# Designing a minibinder against a putative Citrobacter endodeoxyribonuclease

The target is a putative endodeoxyribonuclease from Citrobacter sp. Ca226.

Target sequence: MTEDKRGATVYRVVPVPKPRQTQRDRWAKRPIVLRYRAYRDTIEALKIQIPDGGAWIIFIVPMPASWSGKKKERHDGKPHQQRPDLDNYLKGFLDAIRRIDDSRVWDIHPTKLWGHKGQIIIYRDKNK

Starting binder: NEKKKKEYKEEMDEILDMIANLIEDIIYLVEEAKKNGGSKKIEKVIEDKLELIRELIKELIKVFEKYKKQ

Folding the sequences together gives this model.
């Protein structure tokens, strides 16, 4: 866990979106369920939390190994503009932090970007 | 069927990416556990991720067998 002067914390954990109600047809449902469960337990074990408001949550999605070095260079740090959807990443994260009272969360700023390694970066408004 | 072969190749690539990502997570979790002098919670998460890798390898083999039949 790393923190900077803006209250940012970096967790080197690959973000996992909440699975859609309909499963993908290409492979078995068991790995999807296990991946999501393991993710939730990872978030809990690392004690990741957010304040009720003002959190900026950046999901760094790892670039596919199949991409060329040139393609990776072009996309590194750029918006992730394909599936899975941003709302599913947010739902998965909020589900995983297991807040006692989710209704108190009133302001969140989620972002998803490409990167070489999966990360969850949380900026908190500590100093206004 | 070239379309089916391409779809299976993409599926295998996705499974391989998931395995690689899980290994990176495990490496990070080991380092976090070392900072805390060990953690049973983190150890359990690592074990769960290893089980998931095992299941993904099983799935990879299944997809490869389907790929070979095309």
């Amino acid at each position: 866990m790393t923190e900077d002067k803006r209250g940012a914390t970096v967790y080197r954990v690959v973000p996992v979106p909440k699975p859609r109600q309909t499963q993908r047809d290409r492979w078995a449902k068991r790995p999807i369920v296990l991946r999501y469960r393991a993710y939730r337990d990872t978030i809990e074990a690392l004690k990741i939390q957010i304040p009720d408001g003002g959190a900026w949550i950046i999901f760094i999605v790892p670039m596919p190994a199949s991409w060329s070095g040139k393609k990776k260079e072009r996309h590194d740090g750029k918006p992730h503009q394909q599936r899975p959807d941003l709302d599913n990443y947010l739902k998965g994260f909020l589900d995983a932090i297991r807040r006692i009272d989710d209704s108190r969360v009133w302001d969140i700023h989620p972002t998803k970007l490409w990167g070489h390694k999966g990360q969850i970066i949380i900026y908190r408004d500590k100093n206004k | 069927n070239e379309k089916k072969k391409k779809e299976y190749k993409e599926e295998m690539d996705e499974i391989l990416d998931m395995i690689a990502n899980l290994i990176e997570d495990i490496i990070y979790l080991v380092e976090e556990a070392k900072k805390n002098g060990g953690s049973k919670k983190i150890e359990k998460v690592i074990e769960d991720k290893l089980e998931l890798i095992r299941e993904l390898i099983k799935e990879l083999i299944k997809v490869f067998e389907k790929y070979k039949k095309q």

Every structure and outcome here comes from a model's prediction, and none from an experiment.

## 1. N21L

What happens when N21, in the binder's first helix, becomes leucine?

Result: N21L is predicted to bind far worse. Leucine meets target V14 and P62 just as asparagine does, but binder D17 loses its hydrogen bond to the target's A65 backbone, and binder M18 and D25 also lose contacts. The branched side chain may hold the helix away from the surface.

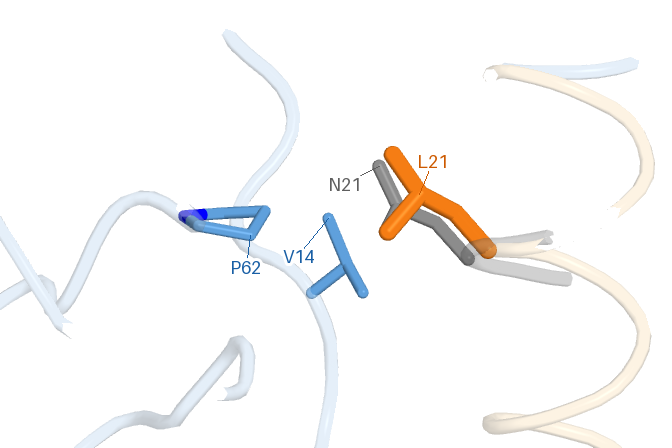
N21L beside target V14 and P62, with the old side chain gray, the new one orange and target residues blue. These views use one predicted model apiece and draw its polar contacts as dashes; the discussion ignores those that don't recur across predictions.

## 2. N21M

How does flexible methionine fare at the same position?

Result: Predicted binding is far worse with N21M too. The contacts with target V14 and P62 persist, while binder E51 loses its salt bridge to target R30. Extra hydrophobic bulk seems unwelcome here, branched or not.

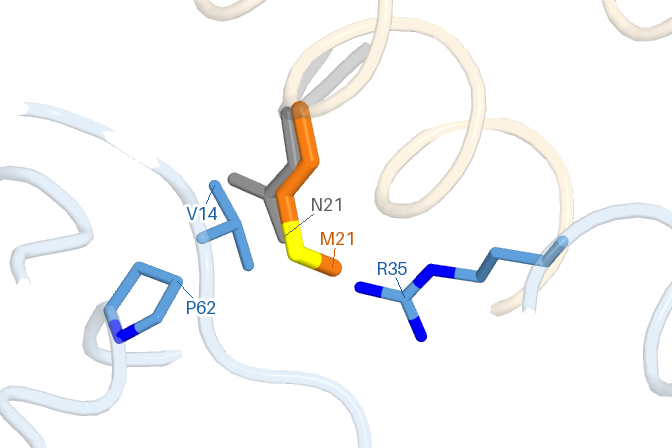
N21M with target V14, R35 and P62.

## 3. E24K, L52Q, E59T

What follows from E24K in the first helix together with L52Q and E59T in the second?

Result: This mutant is predicted to bind far worse, and the model cannot place it reliably. In the working design, L52 rests against target P31, L34 and R35, E24 grazes K117, and E59 grazes W27 and A28. Lost hydrophobic contact or repulsion between lysines could contribute, but the edits cannot be separated.

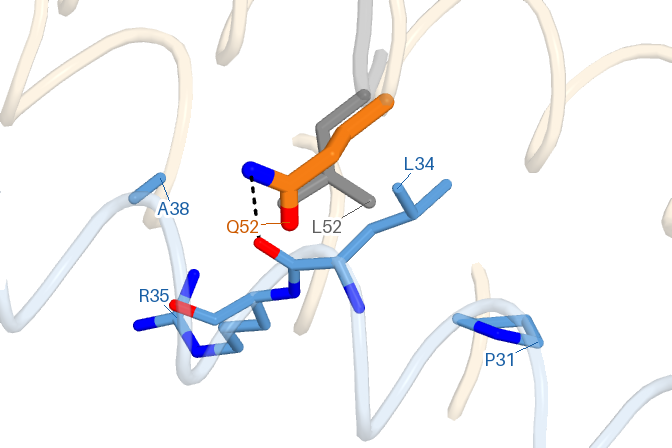
L52Q with target P31, L34, R35 and A38.

## 4. D13T

Does replacing the binder's acidic D13 with threonine matter?

Result: D13T leaves predicted binding about the same. Either small side chain only brushes target S66, so the charge appears to contribute little.

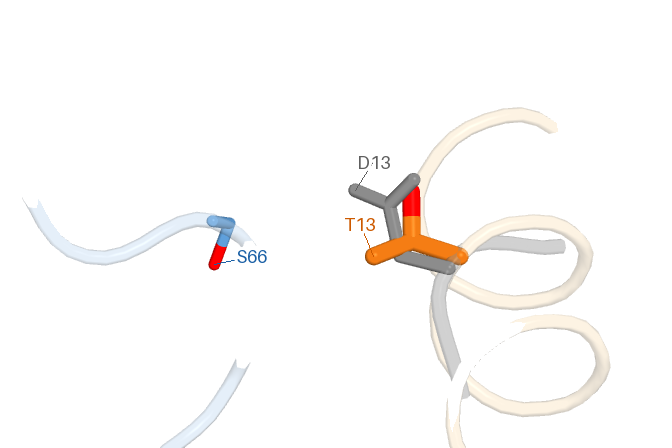
D13T beside target S66.

## 5. N21G

What if binder position 21 has no side chain?

Result: N21G is predicted to bind better and joins the working design. Glycine gives up target P62 and only skims V14, while binder E24 now lies against target K117. Glycine usually destabilizes helices, but alongside leucine and methionine, this outcome suggests that room for a close approach matters more.

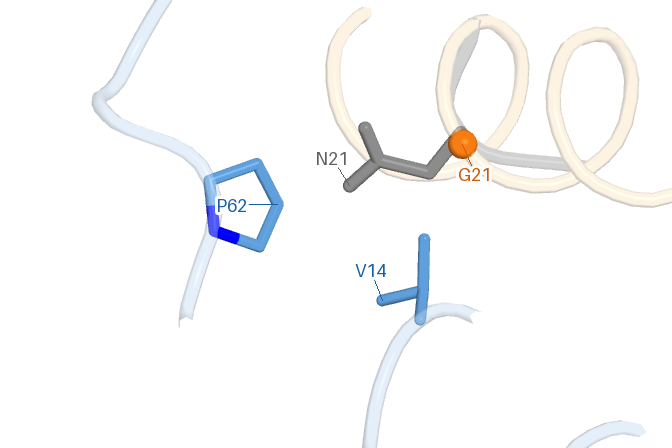
N21G with target V14 and P62.

## 6. I15L

Does the binder distinguish isoleucine from leucine at position 15?

Result: With I15L, the model expects much the same binding, and I15 stays. Leucine loses isoleucine's contact with target W27, and binder M18 leaves that ring too. W27 therefore looks dispensable as a partner.

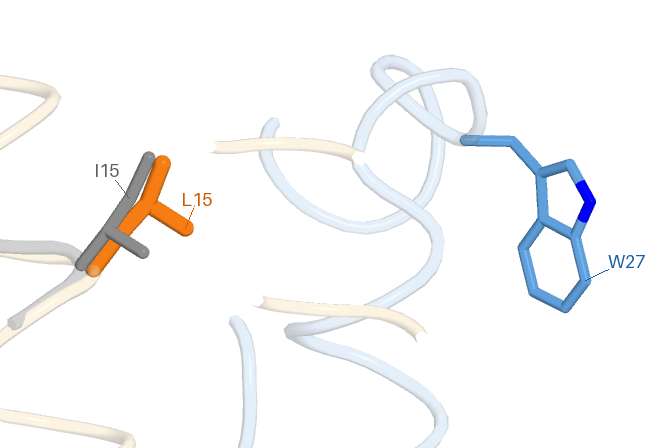
I15L near target W27.

## 7. E32Q

What does neutralizing E32, late in the binder's first helix, do?

Result: Predicted binding hardly changes with E32Q. Glutamine keeps the contact with target L46 but drops the hydrogen bond to the M1 backbone, which is apparently worth little.

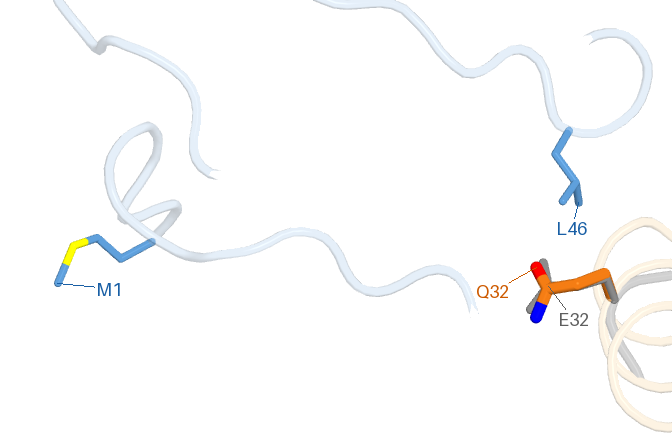
E32Q with target M1 and L46.

## 8. K49H

How does histidine compare with K49 in the binder's second helix?

Result: The model predicts better binding for K49H, which is carried forward. Histidine preserves lysine's hydrogen bond to target T42 and rests against A38 instead of T42. Elsewhere, binder L22 reaches target R35 and binder D25 forms a salt bridge with it, while binder E14 loses its bridge to target R26. The compact ring may let both helices settle more snugly.

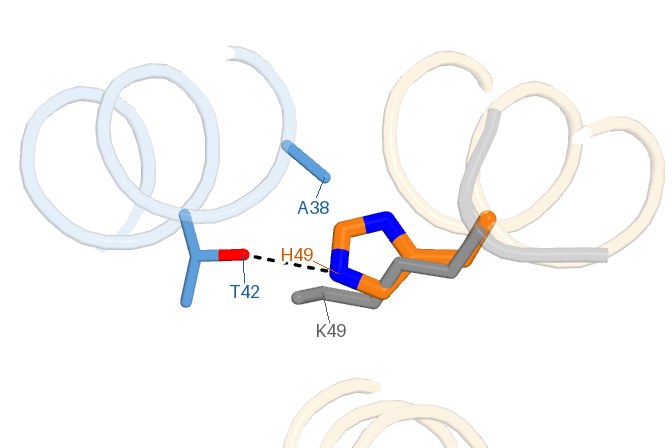
K49H with target A38 and T42.

## 9. E24Q

Does binder position 24 need its negative charge?

Result: E24Q is predicted to bind about equally well, so the working design keeps E24. Glutamine trades a salt bridge with target K117 for contact with V14 and a hydrogen bond to the G118 backbone. The exchange seems roughly even.

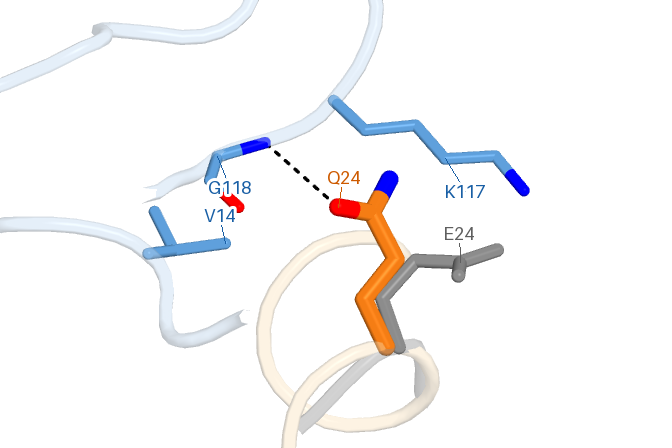
E24Q with target V14, K117 and G118.

## 10. L52W

What does a large aromatic ring do in place of binder L52?

Result: L52W makes no clear difference to predicted binding and is set aside. Tryptophan keeps target L34 and exchanges R35 for R37 and A38. New contacts nearby may be offset by binder D17 losing its hydrogen bond to target A65 and binder E24 slipping off target K117.

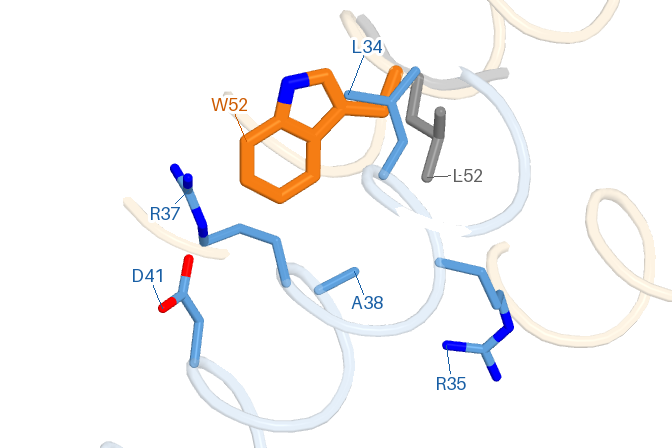
L52W with target L34, R35, R37, A38 and D41.

## 11. D25F

What about phenylalanine for D25, midway along the binder's first helix?

Result: Far worse binding is predicted for D25F. Aspartate touches target V13 and V14, hydrogen-bonds to the V14 backbone and forms a salt bridge with R35. Phenylalanine does none of this, leaning on T42 as the binder shifts position. The site appears to need a small polar acceptor.

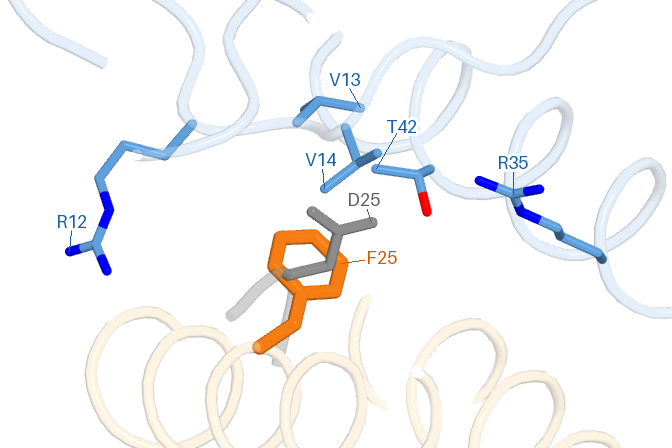
D25F with target R12, V13, V14, R35 and T42.

## 12. G21N, D25S, K35N

How does the binder respond to G21N, D25S and K35N together?

Result: The mutant is predicted to bind worse. Asparagine 21 presses against target V14 again, serine 25 loses both the V14 hydrogen bond and the R35 salt bridge, and asparagine 35 drops a faint contact with target M1. Earlier mutants make positions 21 and 25 plausible causes, though neither is isolated here.

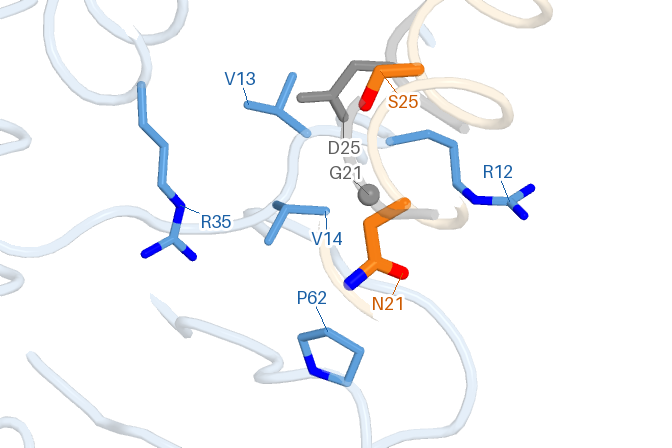
D25S and G21N with target R12, V13, V14, R35 and P62.

## 13. E32M

Would a hydrophobic residue suit binder position 32?

Result: E32M is predicted to bind no better or worse. Methionine keeps target L46 and lets go of M1. As with glutamine, reaching L46 seems sufficient.

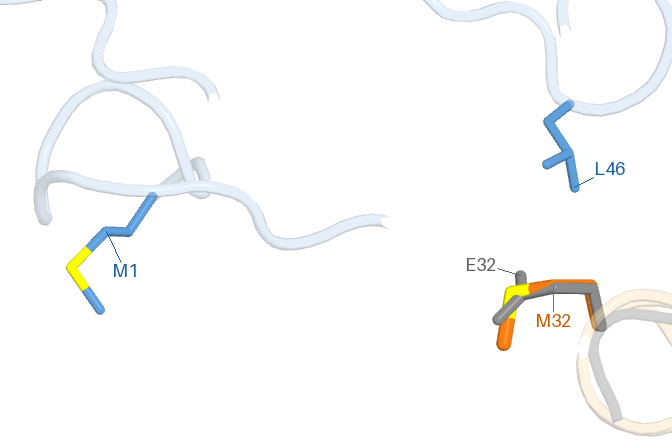
E32M with target M1 and L46.

## 14. I42Y, L52W, E59M

What comes of I42Y, L52W and E59M, all in the binder's second helix?

Result: Predicted binding stays roughly level, and the edits are not kept. Tyrosine reaches target L46, tryptophan covers L34, R37 and A38, and methionine, unlike E59, meets P31 and L34. However, binder K41 loses its salt bridge to target E44, and binder E24 leaves target K117. More hydrophobic contact need not bring a net gain.

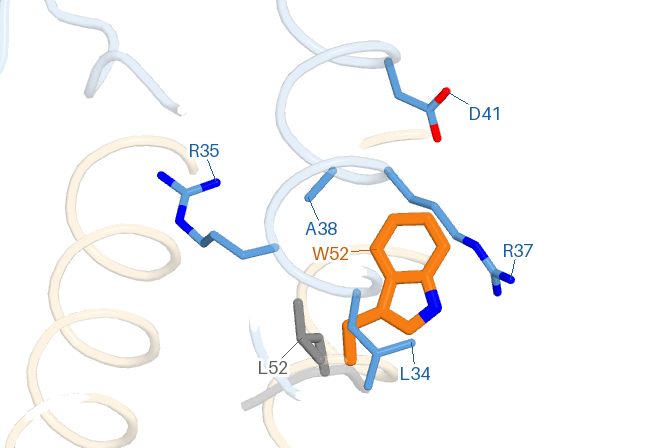
L52W with target L34, R35, R37, A38 and D41.

## 15. D13W, E24Q, L52D

What happens when the binder takes D13W, E24Q and L52D at once?

Result: This mutant is predicted to bind better, and all three edits enter the working design. Tryptophan lies across target A65 and S66, where aspartate only brushed S66. Glutamine replaces the K117 salt bridge with hydrogen bonds to the target's R12 and G118 backbones. Aspartate 52 exchanges leucine's contacts with target L34 and R35 for a salt bridge to R37. E24Q alone is neutral, so the gain presumably needs at least one other edit, but which is unresolved.

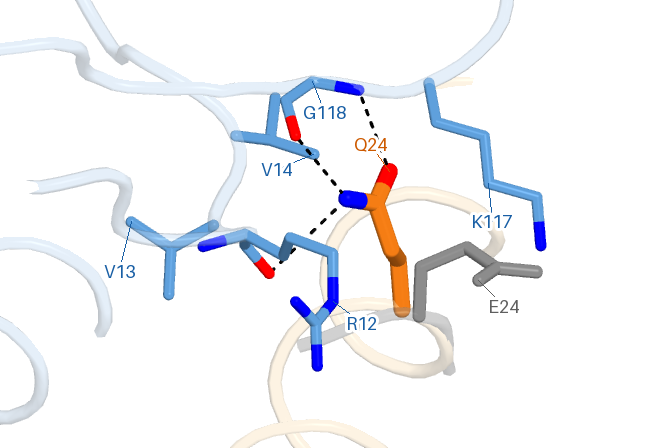
E24Q with target R12, V13, V14, K117 and G118.

## 16. M18Y, L29F, L56S

How do the binder edits M18Y, L29F and L56S fare together?

Result: The prediction is far worse binding, with no dependable placement on the target. In the working design, M18 nestles among target P31, I32 and R35, L29 meets T42 and L46, and L56 covers P31. The rings may crowd their sites, and serine may leave a gap, but no single edit can be blamed.

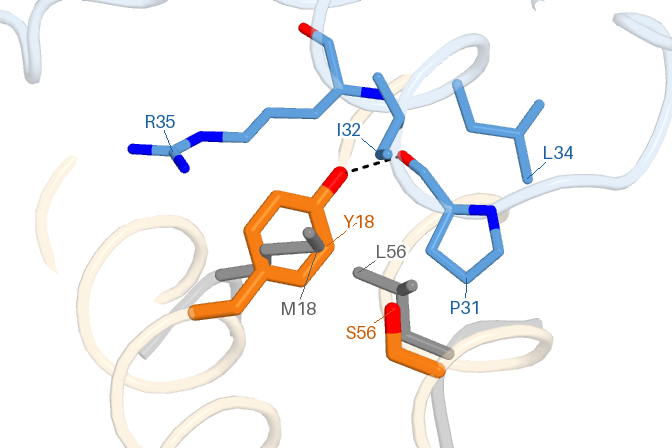
M18Y and L56S with target P31, I32, L34 and R35.

## 17. D25N, L29A, E55Q

What is the effect of D25N, L29A and E55Q on the binder?

Result: Together they are predicted to make binding far worse. Asparagine keeps the hydrogen bond to target V14 but loses the R35 salt bridge. Alanine falls short of target T42 and L46, and glutamine touches L34 instead of pairing with R30. Any of these losses could matter.

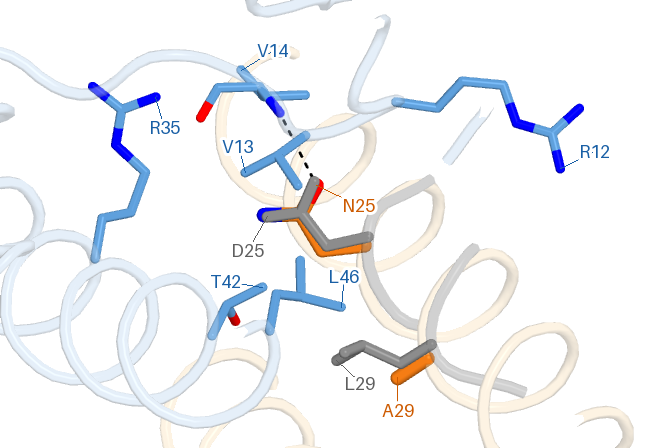
D25N and L29A with target R12, V13, V14, R35, T42 and L46.

## 18. L22A, D25E, V45A

What if the binder carries L22A, D25E and V45A?

Result: The model expects worse binding. Alanine 22 no longer reaches target R35, while alanine 45 still touches D41. Glutamate keeps aspartate's charge and V14 hydrogen bond, yet loses the R35 salt bridge as the binder shifts. Length may matter at position 25, though the accompanying edits cloud that inference.

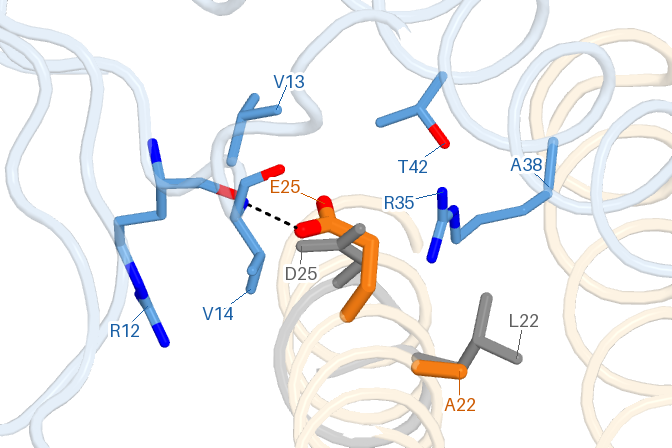
D25E and L22A with target R12, V13, V14, R35, A38 and T42.

## The final design

The best design overall is mutant 15, carrying D13W, N21G, E24Q, K49H and L52D. It is predicted to bind far better than the start, with a confidently modelled interface.

Final binder: NEKKKKEYKEEMWEILDMIAGLIQDIIYLVEEAKKNGGSKKIEKVIEDHLEDIRELIKELIKVFEKYKKQ

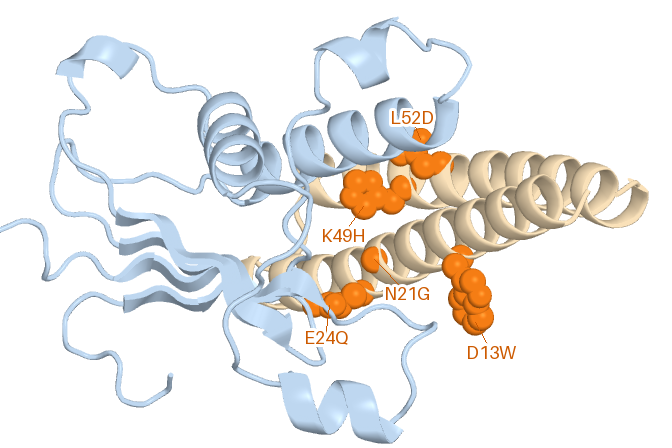
The final complex, with the target pale blue, the binder pale orange and side chains that differ from the start as orange spheres.

## What this target wants

In the binder's first helix, the predictions favor glycine at 21, next to target V14, and aspartate at 25, linking the target's V14 backbone to R35. Every mutant that replaces D25 is predicted to bind worse, though only D25F tests this alone.

They also favor keeping the binder's hydrophobic contacts: M18 and L56 at target P31, L22 at R35, and Y28 and L29 at L46. This evidence comes from combined edits, and Y28 is untested.

In the second helix, histidine is favored at 49, beside target A38 and T42, and acids at 52 and 55 pair with target R37 and R30. D52 is supported only as a set with binder W13, at target A65 and S66, and Q24, at the target's R12 and G118 backbones. Binder position 32 is tolerant.

The predictions argue against bulk at 21, an aromatic ring at 25, and reshaping several hydrophobic contacts at once in the manner of mutant 16.